Tuning a minibinder against a bacterial DUF3568 family protein

A phenylalanine on one of the target's helices sat at the heart of this site, with a leucine one turn along and glutamates off to the side. The target was a bacterial DUF3568 family protein, and the binder a 73-residue minibinder. All structures and shifts in binding here were computed, not measured.

Target sequence: MPKKTFIALALLSVLVTATGCDTSLQVGDKVMGIQSGSFFFTDGTLRTQYKGASFDKTWEACEKTLKDMKALNIVKQKKISSGTMEAVMEGENVTITVEYVERDLTMVAVRIGVSGNNFASSLVHKKVKENLMKR

Starting binder: DPLQDKIEDLVKEFQELAKKKGLAGLITISIEKDGKLLIKSNDDGSFMAMNLNDDSEKETAIAILKIMIKALQ

In silico complex, binder last:
Amino acid sequence: MPKKTFIALALLSVLVTATGCDTSLQVGDKVMGIQSGSFFFTDGTLRTQYKGASFDKTWEACEKTLKDMKALNIVKQKKISSGTMEAVMEGENVTITVEYVERDLTMVAVRIGVSGNNFASSLVHKKVKENLMKR
Amino acid sequence: DPLQDKIEDLVKEFQELAKKKGLAGLITISIEKDGKLLIKSNDDGSFMAMNLNDDSEKETAIAILKIMIKALQ
Repeated sequence: MPKKTFIALALLSVLVTATGCDTSLQVGDKVMGIQSGSFFFTDGTLRTQYKGASFDKTWEACEKTLKDMKALNIVKQKKISSGTMEAVMEGENVTITVEYVERDLTMVAVRIGVSGNNFASSLVHKKVKENLMKR
Repeated sequence: DPLQDKIEDLVKEFQELAKKKGLAGLITISIEKDGKLLIKSNDDGSFMAMNLNDDSEKETAIAILKIMIKALQ
């Protein structure tokens, strides 16, 4: 699979494949095809923006998610408008970054494992949203 | 091979849980003919293949599968 196709497409996508590269192209400015528009995956980290969610409420939802998943050794570094949580799950390092974007718009980034796993990360995002949006 | 057996069991467990959660058509996990673990999202066409060539890679796959199961629960 040529690297140029990877770049031209997108930049963004997970194209990890033995061969059958599904090169639906992601172009430049944002994650577009592969990640459902609002998600993008770079450097093994899966990021998206949570609409309608304040920084503090999103931070609390991330904490609850790590606790619900029985994460170990949770280390938190919270600042005024950003913060990180680092933990271990099943022997894998997990990092969640939360950043204020604007009122009621918060960015969440999830990394699982040394090289990152977009599928495990997408499921963690799903659980964070569940904790945030419900009760 | 006990690690391979564990991986197969976890794949089945994930598939059953995803089905109960209504996600069976959206996220699929399979073991390919060449022995790789394939994880695919049918929503956006993304996928990941994990090599299972040695015990270290198998242990990583086991850990990832367990994390994914926990996230669905």

At the start, the binder's strands and second helix covered that phenylalanine, target Phe119. Each candidate was built on the best design so far, the baseline, and compared with it. Every change was to the binder, and the partners it touched were the target's.

The first candidate changed Phe14 to Val, Leu23 to Gln and Ala71 to Glu. Phe14, in the first helix, had touched target Leu123; Leu23, in a loop, Lys126; and Ala71, in the second helix, Met69 and Leu123. This binder was predicted to engage the target far less tightly than the baseline. No reliable pose emerged, but losing aromatic bulk and adding charge beside a hydrophobic patch were both plausible costs.

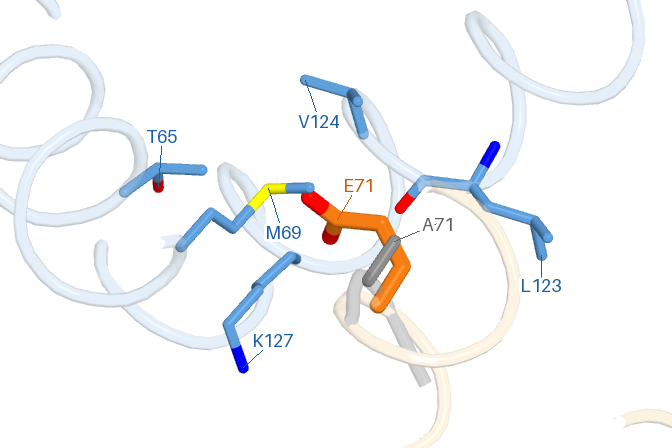
Ala71 to Glu, overlaid on the earlier pose near target Met69 and Leu123, with the old side chain gray, the new one orange and target residues blue. The close-ups each come from a single predicted structure, whose polar contacts are dashed; a bond that most other predictions lack is treated as absent in the text.

Next came Ala49 to Asn, Met68 to Ala and Leu72 to Phe. Ala49, on the third strand, had no steady partner; in the second helix, Met68 lay against target Phe119, Ala120 and Leu123, and Leu72 against Leu123. Swapped in, these changes left predicted binding about the same. Ala68 only grazed the target, Phe72 kept Leu123, and a shifted pose let binder Ser46 hydrogen-bond to target Ser122, perhaps offsetting lost packing.

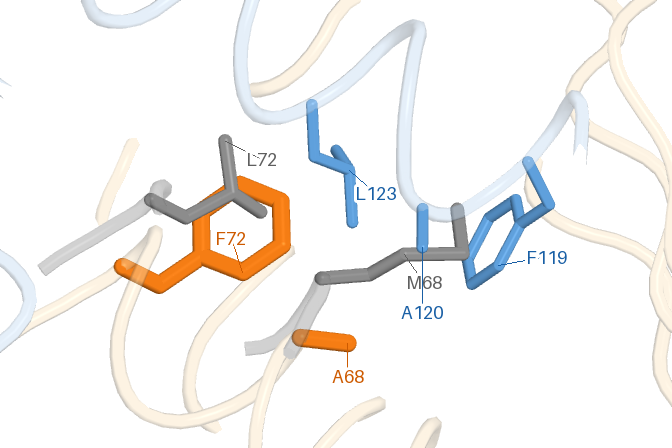
Met68 to Ala and Leu72 to Phe, with target Phe119, Ala120 and Leu123.

Another candidate combined Phe14 to Leu, Lys66 to Gln and Lys70 to Arg. Phe14 had touched target Leu123. Both lysines, in the second helix, met target Glu90, with Lys70 forming a salt bridge and also touching Met69. The set appeared to leave predicted affinity far lower. Without a trustworthy pose, contacts could not say which change was responsible.

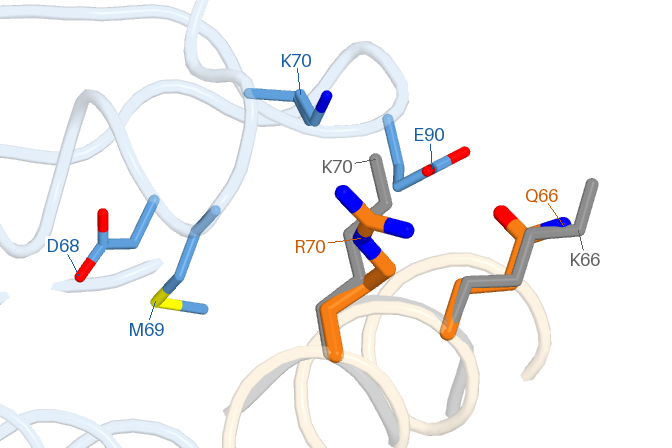
Lys70 to Arg and Lys66 to Gln, overlaid on the earlier pose near target Met69 and Glu90.

Lys70 to Arg was then tried alone, at that same salt bridge. When it was introduced, predicted binding improved greatly, and it became the baseline. Arg70 kept the bridge to target Glu90 and added hydrogen bonds to the backbone of target Met69 and Lys70, while a pose shift brought binder Phe14, Ile27 and Ser46 onto Phe119. Arginine's broad guanidinium group can serve several acceptors at once, which probably explained the gain. The previous loss therefore seemed to involve Phe14 to Leu, Lys66 to Gln, or both.

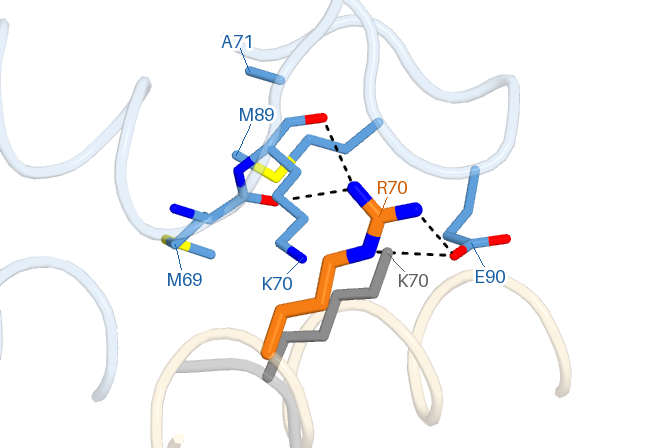
Lys70 to Arg, with target Met69, Lys70 and Glu90.

Phe47 to Leu, Met68 to Val and Arg70 to Glu followed. Phe47, on the third strand, had made backbone hydrogen bonds with target Asn118 and Phe119; Met68 covered Phe119, Ala120 and Leu123; Arg70 bridged to Glu90. The trio was worth a look because it sharply impaired modelled binding. No dependable pose was found, though a glutamate facing target Glu90 would likely have turned attraction into repulsion.

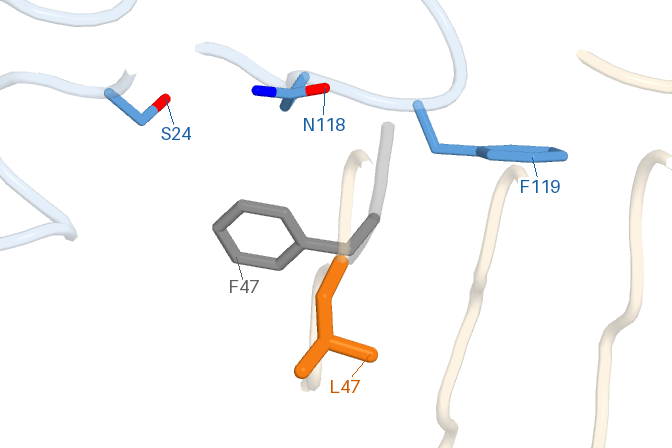
Phe47 to Leu, overlaid on the earlier pose near target Asn118 and Phe119.

The next candidate made Ser46 to Lys, Ala71 to Val and Leu72 to Val. Ser46, on the third strand, had touched target Asn118 and Phe119 and hydrogen-bonded to Ser122. Ala71 met Met69 and Leu123, which Leu72 just brushed. Afterward, the binder was expected to bind far more loosely, and its placement was uncertain. Valine's branching suits helices poorly, so the adjacent valines may have contributed.

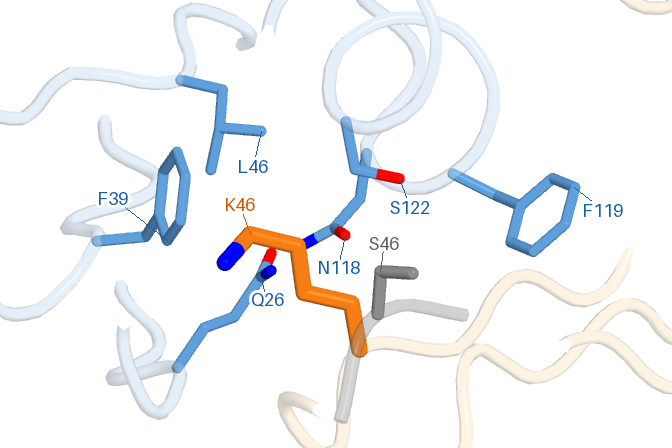
Ser46 to Lys, overlaid on the earlier pose near target Asn118, Phe119 and Ser122.

Then came Phe14 to Tyr, Ile67 to Val and Ala71 to Gln. Phe14 had rested on target Phe119 and Leu123, Ile67 in the second helix on Met89, Glu90, Glu92 and Ile112, and Ala71 on Met69 and Leu123. This binder was computed to engage far less tightly, with no credible pose. Trimming the well-nestled Ile67, or adding polar groups to hydrophobic contacts, could each have hurt.

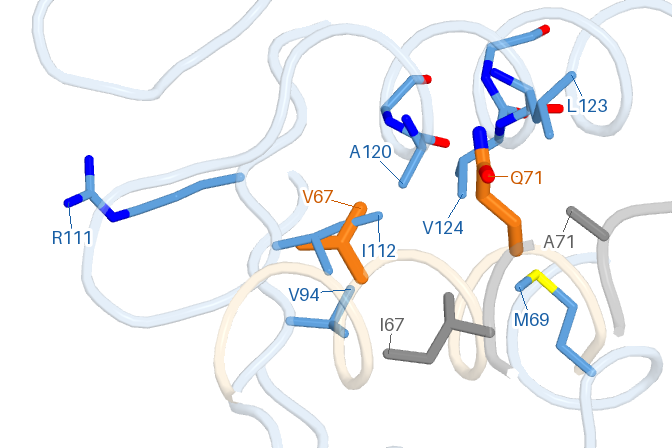
Ile67 to Val and Ala71 to Gln, overlaid on the earlier pose near target Met69, Ile112 and Leu123.

Phe14 to Ile came with Ile39 to Val and Gln73 to Met. Phe14 had touched target Phe119 and Leu123, Ile39 on the second strand Phe119, and the terminal Gln73 only skimmed Lys127. Swapped in, these changes badly impaired predicted binding. Val39 and Met73 kept their predecessors' partners, but Ile14 had none, and the shifted pose lost hydrogen bonds to target Ser122 and Phe119. Isoleucine apparently lacked the ring's reach.

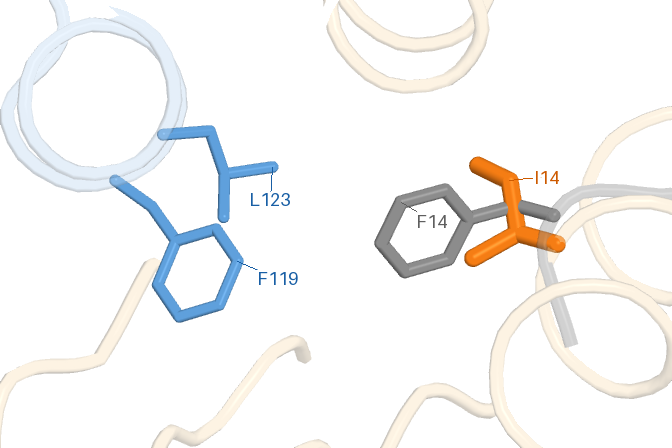
Phe14 to Ile, with target Phe119 and Leu123.

The following candidate carried Asp55 to Glu, Ile64 to Met and Met68 to Ser, all in the second helix. Asp55 had no steady partner, Ile64 only brushed target Glu92, Ile112, Asn117 and Ala120, and Met68 covered Phe119, Ala120 and Leu123. The set seemed to leave predicted affinity higher, and all three entered the baseline. Met64 packed against Glu92, Ile112 and Asn117, while Ser68 made only light contact and Glu55 none. Methionine's flexible length may have filled a gap, although no change was isolated.

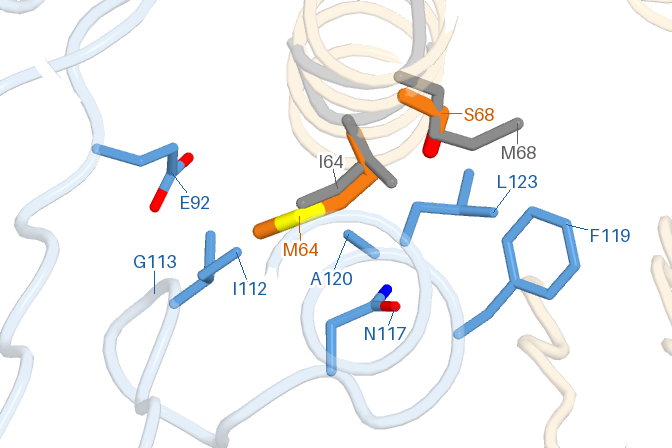
Ile64 to Met and Met68 to Ser, with target Glu92, Ile112, Asn117 and Phe119.

Asp43 to Glu altered a binder loop residue with no steady partner. When it was introduced, predicted binding held about steady. Glu43 only grazed target Gly28 and Lys126, presumably too lightly to matter.

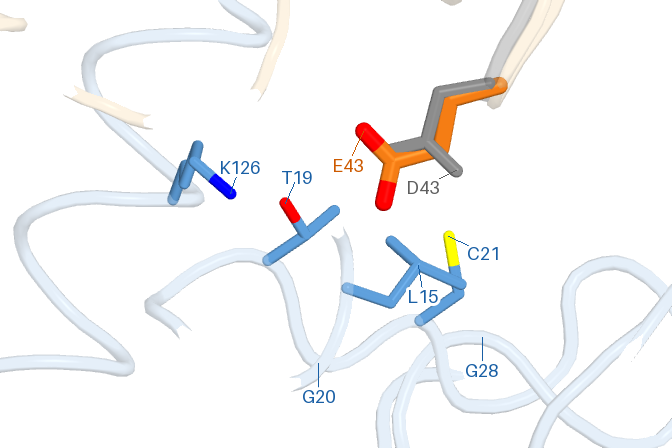
Asp43 to Glu, with the old binder overlaid on the new pose near target Gly28 and Lys126.

Next were Phe47 to Asn, Ser68 to Val and Ala71 to Tyr. Phe47's backbone had bonded to target Asn118, Ser68 lay lightly by Phe119, Ala120 and Leu123, and Ala71 met Met69 and Leu123. These merited a look because they cut computed binding steeply. Tyr71 reached Leu123, Lys126 and Lys127, but Asn47 lost the backbone bond, Val68 made only slight contact, and binder Phe14 and Ile27 came off Phe119. The bulky tyrosine may have pushed the binder out of its seat.

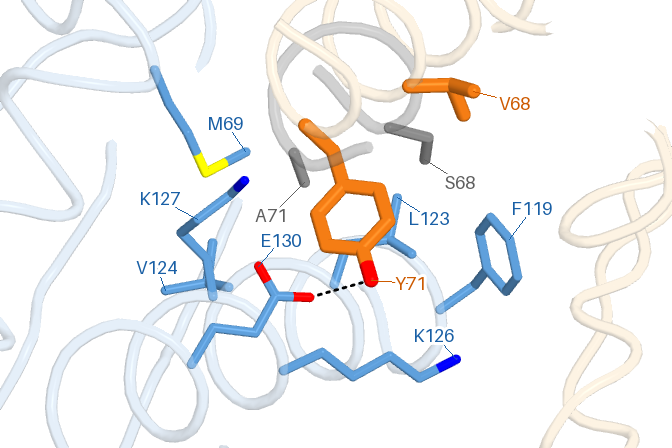
Ala71 to Tyr and Ser68 to Val, with target Phe119, Leu123, Lys126 and Lys127.

Asp43 to Pro, Phe47 to Tyr and Met64 to Gln came together. Asp43 had no steady partner, Phe47 bonded to target Asn118, and Met64 lay on Glu92, Ile112 and Asn117. Afterward, the binder was predicted to bind much more loosely. Tyr47 kept its bond and Pro43 skimmed target Val27. Gln64 hydrogen-bonded to Asn117 but gave up Glu92 and Ile112, suggesting that a polar bond was poor compensation for that packing.

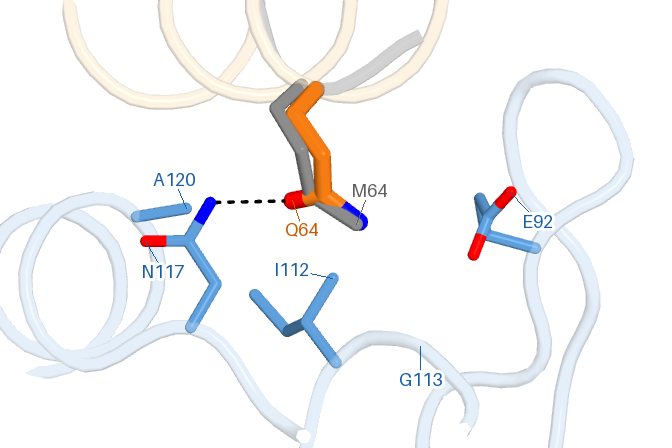
Met64 to Gln, with the old binder overlaid on the new pose near target Glu92, Ile112 and Asn117.

Another candidate joined Phe14 to Asp, Asp43 to Glu and Met64 to Leu. Phe14 had touched target Phe119 and Leu123, Asp43 nothing steadily, and Met64 Glu92, Ile112 and Asn117. In the model, this binder engaged far less tightly. Glu43 formed a salt bridge with target Lys126, but Asp14 lost contact and Leu64 kept only Asn117. Since Glu43 alone had been neutral, the lost packing at 14 and 64 was the likelier cause.

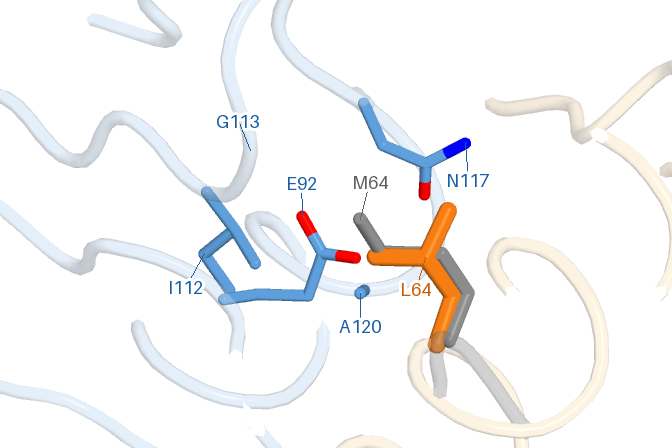
Met64 to Leu, with target Glu92, Ile112 and Asn117.

On the binder's strands came Ile39 to Met, Ser41 to Asn and Met48 to Glu. Each old residue had packed against target Phe119 at the start, Met48 against Asn117 too. Swapped in, the changes boosted predicted binding and were carried forward. Met39 and Asn41 stayed on Phe119, Asn41 hydrogen-bonded to Ser122, and Glu48 touched Asn117 and bonded to the backbone of Asn118. Binder Ile29 also settled onto Phe119. Hydrogen bonds around a covered ring plausibly helped, though the credit could not be divided.

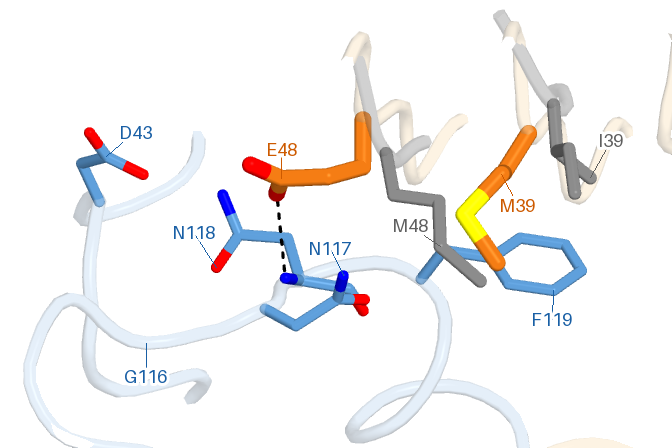
Met48 to Glu and Ile39 to Met, with the old binder overlaid on the new pose near target Asn117, Asn118 and Phe119.

Then came Ser46 to Ala, Glu48 to Ile and Ser68 to Val. Ser46 had touched target Asn118, Glu48 Asn117 and the Asn118 backbone, and Ser68 Phe119. The combination appeared to leave computed affinity lower. Ala46 kept its partner and Val68 added Ala120 and Leu123, but Ile48 could not make the hydrogen bond, and binder Lys66 lost a salt bridge to target Glu90. Those polar losses perhaps outweighed the extra packing.

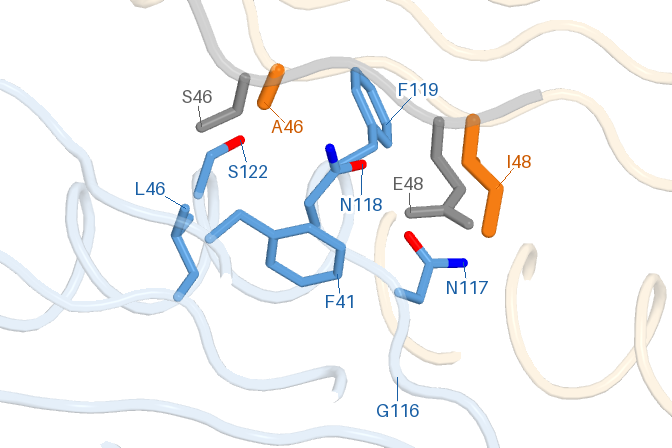
Glu48 to Ile and Ser46 to Ala, with target Asn117, Asn118 and Phe119.

Asn42 to Ile and Asp44 to Thr, both in a binder loop, accompanied Ser68 to Val. Asn42 had no steady partner, Asp44 brushed target Phe39 and Ser122, and Ser68 touched Phe119. When these were introduced, predicted binding declined sharply, and no convincing pose remained. Asparagine and aspartate often shape turns, so the loop may have suffered, but Val68 had also appeared only in losing candidates.

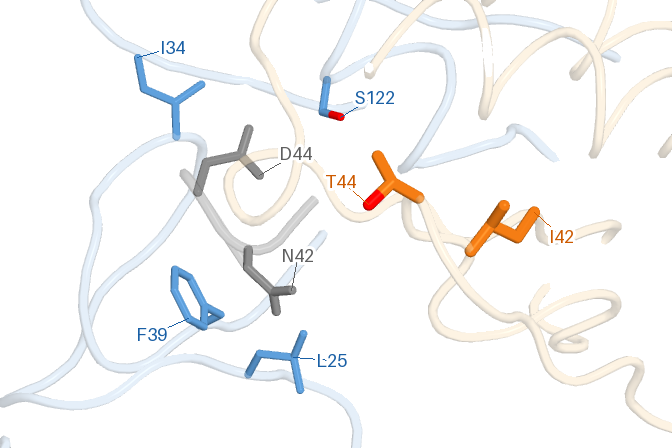
Asp44 to Thr and Asn42 to Ile, overlaid on the earlier pose near target Phe39 and Ser122.

Ile27 to Phe changed a first-strand residue lying on target Phe119, Leu123 and Lys126. It was worth a look because it hardly moved predicted binding. Phe27 kept Phe119 and Leu123 but not Lys126, so either hydrophobic side chain seemed adequate. The baseline stayed.

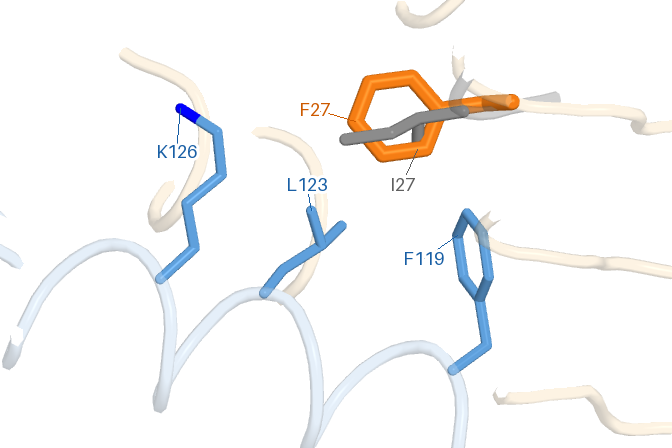
Ile27 to Phe, with target Phe119, Leu123 and Lys126.

Ser46 to Lys was tried by itself, where the serine had touched target Asn118. After it, the binder was expected to bind more loosely. Lys46 reached target Phe39, Leu46, Asn118 and Ser122 and hydrogen-bonded to the Phe39 backbone. Those added contacts did not explain the loss; burying a charge among hydrophobic residues was one possible cost.

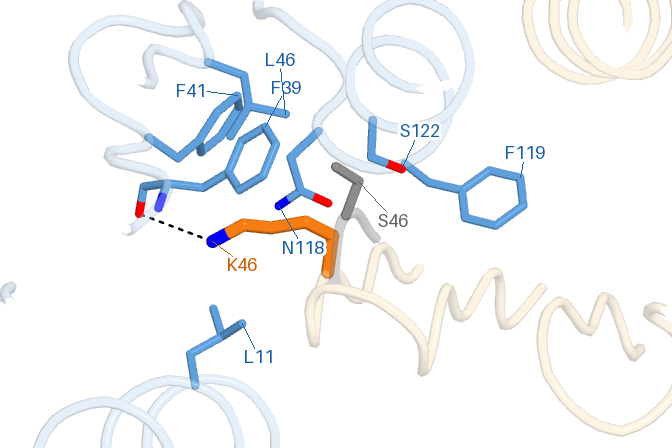
Ser46 to Lys, with target Phe39, Leu46, Asn118 and Ser122.

The best design overall carried Ile39 to Met, Ser41 to Asn, Met48 to Glu, Asp55 to Glu, Ile64 to Met, Met68 to Ser and Lys70 to Arg. It was predicted to bind far better than the start, with a confidently modelled interface.

Final binder: DPLQDKIEDLVKEFQELAKKKGLAGLITISIEKDGKLLMKNNDDGSFEAMNLNDESEKETAIAMLKISIRALQ

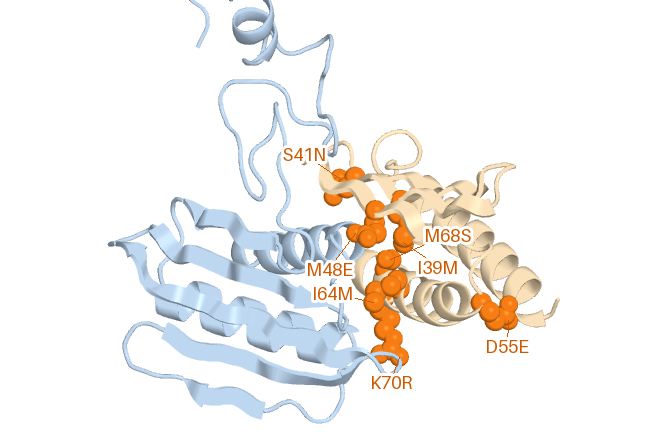
The whole final complex, with the target pale blue, the binder pale orange and the side chains that differ from the start as orange spheres.

The predictions favored hydrophobic cover over target Phe119 and Leu123, from binder Phe14, Ile or Phe at 27, Ile29 and Met39, edged by Asn41 and Glu48 bonding to target Ser122 and Asn118. On the second helix, they favored Met64 and Ile67 against target Ile112 and Glu92, and Lys66 and Arg70 facing target Glu90. Arginine at 70 was the only gain traced to a single change.

They also favored keeping binder positions 46, 68 and 71 small, and Lys46 was a setback even alone. Replacing Phe14, Phe47 or Ala71, putting Val at 68, Gln or Leu at 64, or Glu at 70 always came with weaker predicted binding, though only in combinations, so those were cautions rather than isolated effects.